Designing a minibinder against Ktr system potassium uptake protein A

The target is Ktr system potassium uptake protein A from Bacillota.

Target sequence: MKSILLIGLGRYGRHVARKLHAMHHEIMAVDKNEELVNEVLPYTNSALIADSTDGHFLESLGVRNFDACIVAIGDDFQSSLETTLRLRELGAKYIVARASSSIHEKFLLRNGADEVVYPEKQLALWTAIRCGSDHLLDYFELSKNYAIYEIAMPEIWAGHTVGELDIRRIHHVNVLGIKHEGSLDVEITPKTLLQAEDSILLLGAQEAVKKLIDDGER

Starting binder sequence: MKVLFSGKKDKPLFRLSYGDNPKTIYRKEKTKEEVEKEIKKFLKENGYEIEDYGFLFNLVEYYFKKNQ

Backbone model:
Amino acid sequence: MKSILLIGLGRYGRHVARKLHAMHHEIMAVDKNEELVNEVLPYTNSALIADSTDGHFLESLGVRNFDACIVAIGDDFQSSLETTLRLRELGAKYIVARASSSIHEKFLLRNGADEVVYPEKQLALWTAIRCGSDHLLDYFELSKNYAIYEIAMPEIWAGHTVGELDIRRIHHVNVLGIKHEGSLDVEITPKTLLQAEDSILLLGAQEAVKKLIDDGER
Amino acid sequence: MKVLFSGKKDKPLFRLSYGDNPKTIYRKEKTKEEVEKEIKKFLKENGYEIEDYGFLFNLVEYYFKKNQ
């Protein structure tokens, strides 16, 4: 159980409150809009109708006592930055801030956020991959440069074993598993046969997987 | 315990609740000390440690200083 200060109760903030509550965390929620505060009362331990840009208000909360502070202000660039900076100045342990644009993200990082989430950008990439690729079936980002990719079995791999193809050395990706009719097999050996109807889970850099998909389309 | 605080002058300052037993604290015609006494009474009556709810007293201080 953690103690969380949540500032900003728009759509994103309210979802965060519900999820943290479901995880049995204690929440102090803040928004200047009374109606938004009332909507999260069932999910919070303390709810405060106040302006988070008022530095005396934030100081009164004892922000150092929270395991994390979440700045979920999305539609007011200045308020988001002022709140984030003030939380840092008051010694908050960990600050997660929501960005609404790329420039907003940069300023939050430079003004005290330990982590920034930019939901529209992150989900837009996911949506584009699922709708715009015939061969990329799923994607899970692990770091800036590496992810787990589920792709349709490349035609040039079908009918061969993992060992025959030497995938890691030639394609610079690691085979994590094979999905057959929705069932995931992670017991991969050099003798594992790759079948045209299957999908394959690969760990690798985006460029390596993109090249692999492009080559396999031939 | 649940706490609702409003810094707006035309709203109750606090609504404190334990189970289905709410306590509403209004600013009107009360001193800071009177509000603090009501909070302490509610905490003690419901088995809460005053030290665990120090932020309530900080909010009282903030409100009265801002709205002299």

All structures and binding outcomes here come from computation, not from experiment.

Trial 1. K8L/K44E is applied to the starting design, our first reference. Binder loop residue K8 rests against target I49, while K44, in helix 1, has no steady target contact. The variant is predicted to bind far worse and cannot be placed reliably on the target. Both replacements remove positive charge, but the contacts do not explain the loss.

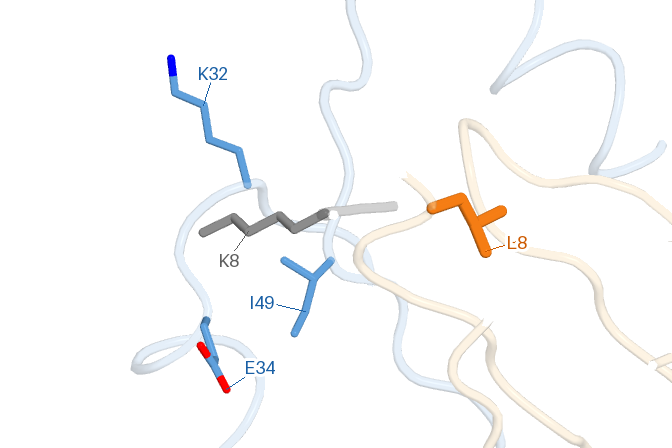
K8L overlaid on the reference pose near target K32, E34 and I49, with the old side chain gray, the new one orange and target residues blue. In every panel, a dashed line is a polar contact in that particular model; the text goes by what most predictions agree on, which may be fewer bonds.

Trial 2. V3I/S6T/K8T/K11F alters binder strand 1 and the following loop. V3 forms backbone hydrogen bonds with target N45 and A47 and touches S46. Binder S6 and K8 touch target I49, and K11 forms a salt bridge with target E34. Predicted binding is far worse, with no dependable pose. Phenylalanine cannot keep the salt bridge, which is one possible cause among four changes.

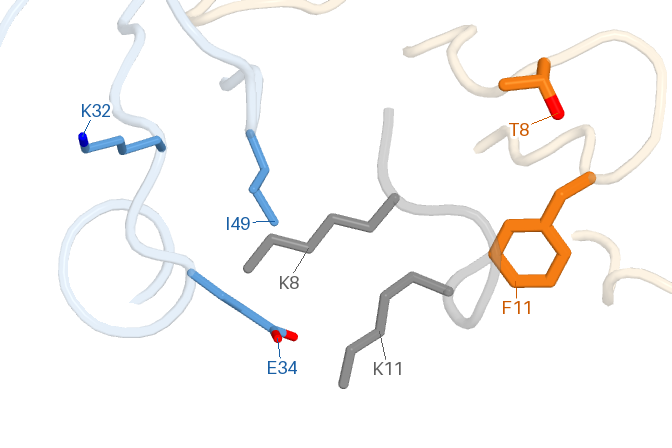
K11F and K8T overlaid on the reference pose near target K32, E34 and I49.

Trial 3. G7E/V60A replaces a binder loop glycine, whose backbone hydrogen-bonds to target I49, and a helix 2 valine without steady target contact. This design is predicted to bind far better and becomes the reference. E7 keeps the backbone bond, touches target A50 and hydrogen-bonds to the backbone of D51. Binder L59 also gains contact with target L61. A side chain at position 7 plausibly extends the interface, though V60A may contribute too.

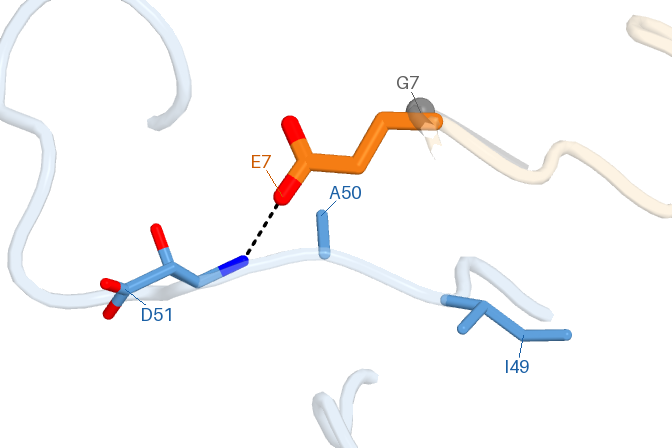
G7E beside target I49, A50 and D51.

Trial 4. In M1H/K8E, binder M1 only grazes target N45, and K8 lies against target I49. The pair is predicted to bind far worse, and no reliable complex emerges. Glutamate at position 8 may be repelled by nearby target E34, but its effect is not isolated.

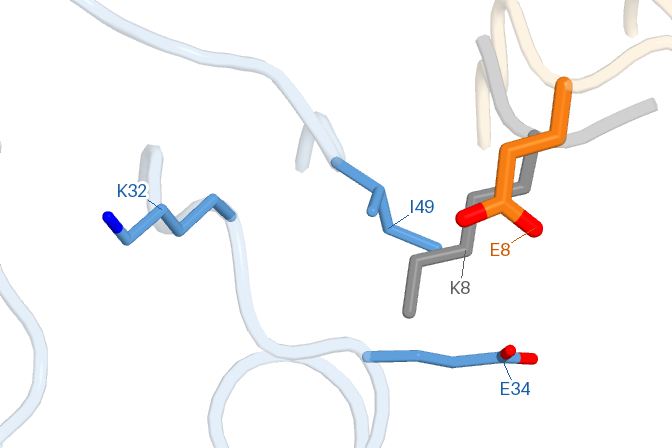
K8E beside target K32, E34 and I49.

Trial 5. V3A/L4A/N58E/L59E spans strand 1 and helix 2. Binder V3 pairs with the target backbone and L4 touches target A47. N58 hydrogen-bonds to the backbone of target S60, and L59 nestles against target L48, F57 and L61. Binding is predicted to be far worse, with the placement uncertain. Trimming two nonpolar side chains and putting a charge against a hydrophobic patch are both likely costs.

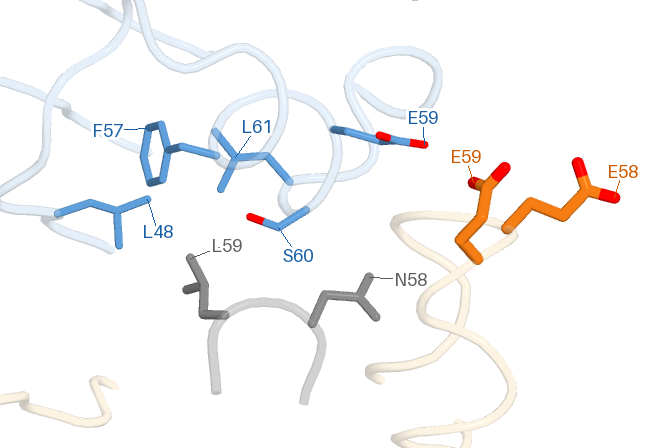
L59E and N58E overlaid on the reference pose near target L48, F57, E59, S60 and L61.

Trial 6. E7L/N58S changes two binder residues that hydrogen-bond to the target backbone, E7 at I49 and D51, and N58 at S60. The result is predicted to bind far worse. L7 keeps only the backbone bond to target I49, losing A50 and D51, while S58 touches target S60 without bonding to it. The lost polar contacts probably matter: leucine's side chain cannot hydrogen-bond, and serine has less reach than asparagine.

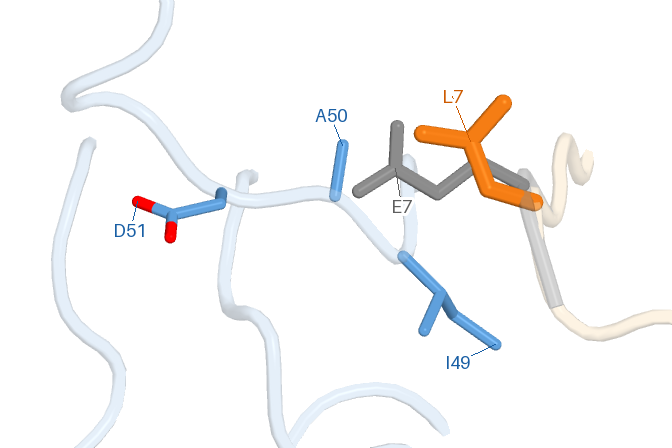
E7L beside target I49, A50 and D51.

Trial 7. L4V/F5S/E7K/Y62K alters binder L4, F5 and E7, which line target residues A47 to D51, and Y62, which hydrogen-bonds to target D54 and touches H56 and F57. The prediction is far worse binding, without a trustworthy pose. Losing two aromatic rings, including that of F5 against target L48, may strip away important packing.

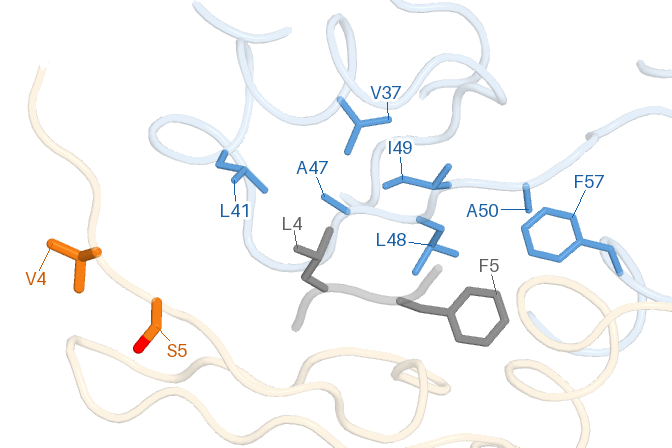
F5S and L4V overlaid on the reference pose near target V37, L41, A47, L48, I49 and F57.

Trial 8. K2L/S6V/E7F/Y62F makes four binder positions less polar. K2 hydrogen-bonds to the target backbone at L41, P42 and T44, S6 touches target I49, and E7 and Y62 bond to target D51 and D54 respectively. This variant is predicted to bind far worse, and its position is unresolved. None of the new side chains can hydrogen-bond, which may explain the decline.

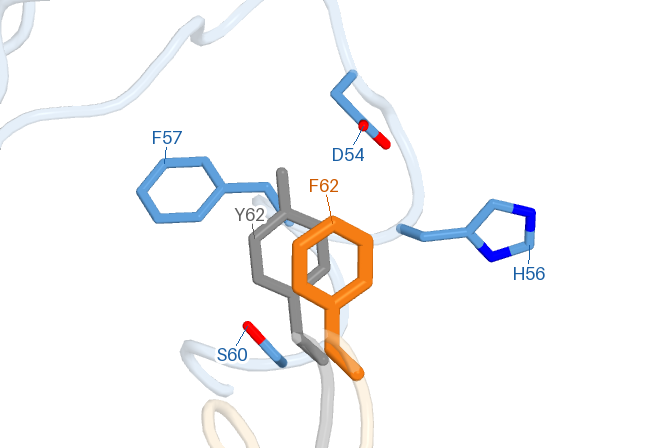
Y62F beside target D54, H56, F57 and S60.

Trial 9. K9E/L56P changes a binder loop residue and a helix 2 residue, neither in steady contact with the target. Modelled binding is far worse, with no reliable arrangement of the chains. Proline lacks the backbone amide hydrogen that a helix uses, so it may distort helix 2 and displace neighbours that do touch the target.

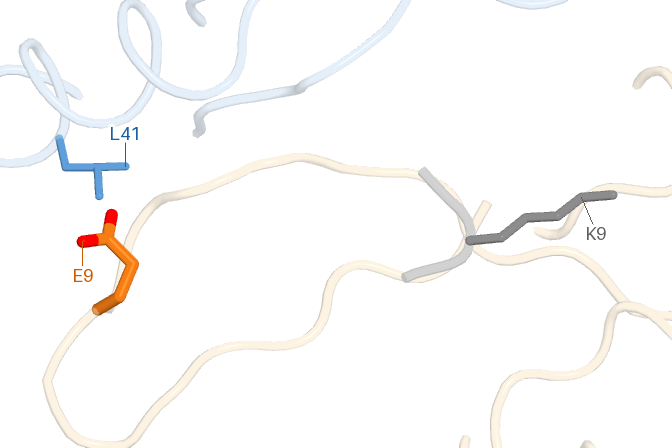
K9E overlaid on the reference pose near target L41.

Trial 10. K2R/V3L/L59P/Y62R affects binder K2 and V3, which bond to the target backbone, and L59 and Y62, which both touch target F57. The design is predicted to bind far worse and finds no convincing pose. A helix proline and a lost aromatic ring are plausible causes, although the strand replacements cannot be cleared.

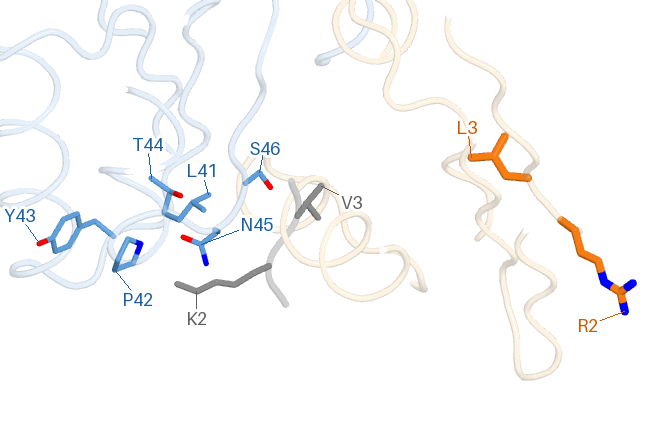
K2R and V3L overlaid on the reference pose near target L41 to S46.

Trial 11. N58T/L59I alters the binder's contacts with target S60 and with the patch of L48, F57 and L61. Though chemically modest, the change is predicted to make binding far worse, leaving the pose uncertain. Both new side chains branch close to the backbone, which may suit the helix and its packing less well.

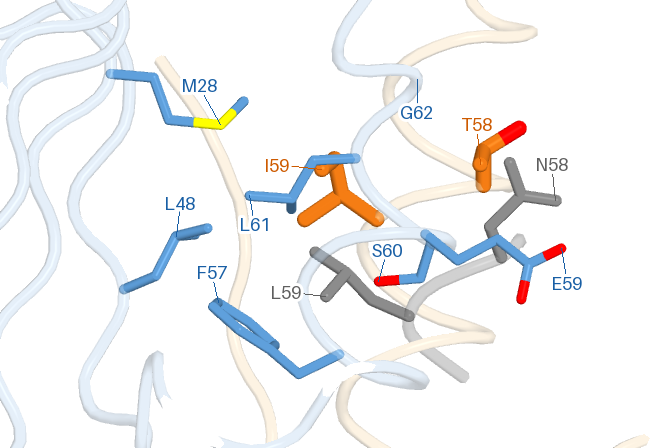
L59I and N58T overlaid on the reference pose near target M28, L48, F57, S60 and L61.

Trial 12. M1L/V3H replaces binder M1, which brushes target N45, and V3, which pairs with the target backbone and rests on S46. Far worse binding is predicted, with no secure placement. Histidine may fit this strand position less well than compact, strand-favoring valine, but M1L could share the blame.

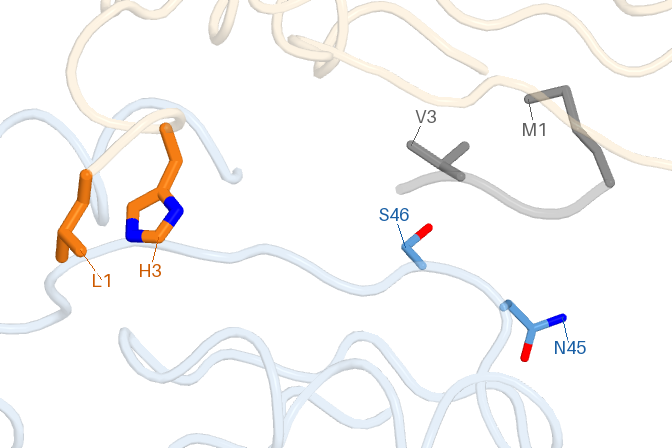
V3H and M1L overlaid on the reference pose near target N45 and S46.

Trial 13. L4K/S6A changes binder strand residues touching target A47 and I49 respectively. This pair is predicted to bind far worse, and the complex is poorly defined. Lysine brings charge to a nonpolar contact and alanine removes a hydroxyl, so either could be responsible.

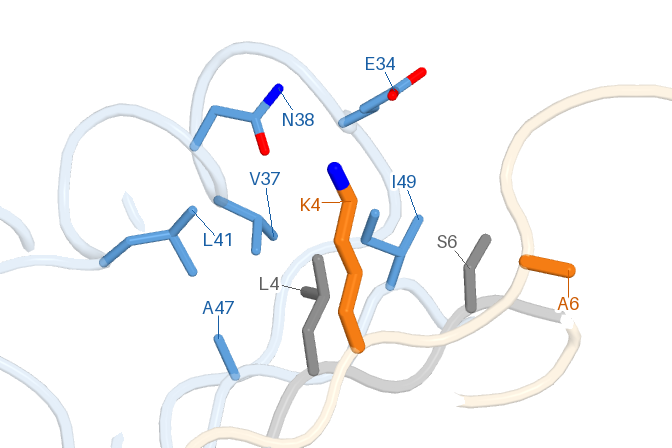
L4K and S6A overlaid on the reference pose near target E34, V37, N38, L41, A47 and I49.

Trial 14. K8L/K44E/Y48Q/G54Q changes binder K8, which touches target I49, and three residues lacking steady target contacts. The variant is predicted to bind better and becomes the reference. L8 touches both target E34 and I49, while binder K2 loses its bond to target P42. Broader packing by leucine may help, yet K8L/K44E fared far worse in trial 1. Its effect seems to depend on G7E/V60A, Y48Q/G54Q or both, in a way the contacts do not explain.

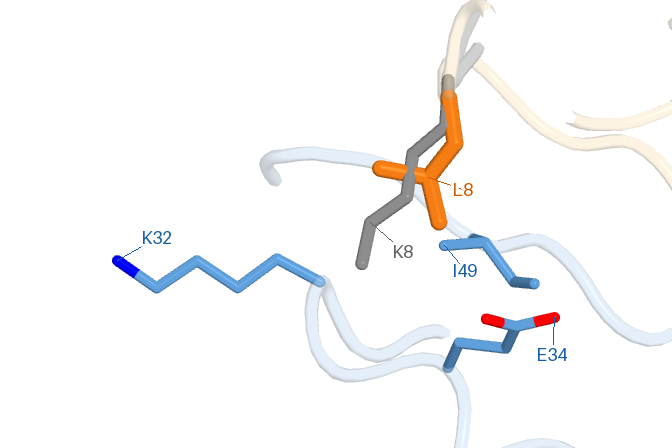
K8L beside target K32, E34 and I49.

Trial 15. S17V/F64H alters binder strand 2 and helix 2 at positions without steady target contact. It is predicted to bind far worse, with no credible pose. Interface contacts offer no explanation, though the binder's own fold may be disturbed.

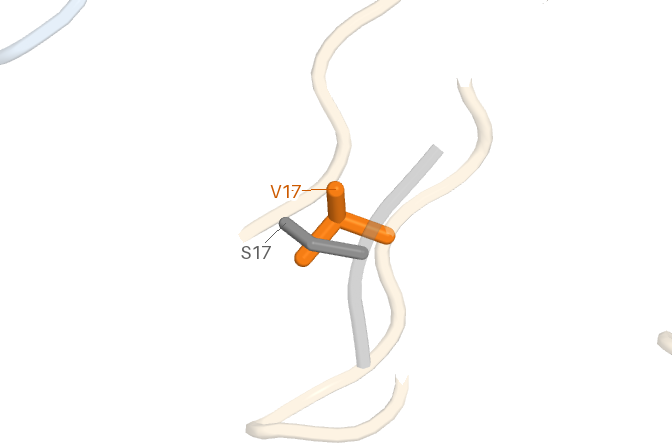
S17V, with no target residue close enough to be drawn.

The best design comes from trial 14 and carries G7E/K8L/K44E/Y48Q/G54Q/V60A. It is predicted to bind far better than the start, and its interface is modelled with confidence.

Final binder sequence: MKVLFSELKDKPLFRLSYGDNPKTIYRKEKTKEEVEKEIKKFLEENGQEIEDYQFLFNLAEYYFKKNQ

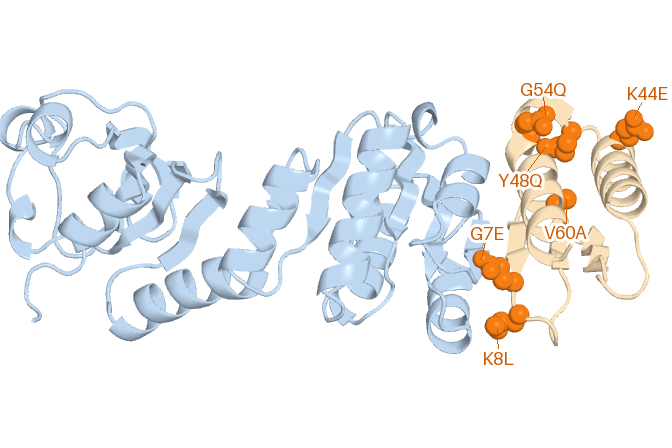
The final complex, with the target pale blue, the binder pale orange and side chains that differ from the start as orange spheres.

The predictions favor a binder that pairs its backbone with target N45, A47 and I49 through positions 3, 5 and 7. Nonpolar binder V3, L4 and F5 cover target S46, A47 and L48, while small S6 meets target I49. At one end, binder K2 bonds to the backbone of target L41 and T44, and at the other, K11 supplies a positive charge for target E34. Glutamate at position 7 and leucine at position 8 are favored alongside their accompanying replacements. In the final model E7 still touches target A50, though its bond to D51 is not seen.

On helix 2, the favored design sets hydrophobic F55 against target M28 and L59 against target F57 and L61. Polar N58 bonds to target S60, aromatic Y62 covers target H56 and F57 while bonding to D54, and positive K66 forms a salt bridge with that same aspartate.

The predictions argue against prolines in helix 2, charges at nonpolar contacts, and the loss of aromatic packing or side-chain hydrogen bonds. Because every trial combines replacements, these preferences remain inferences for any single position.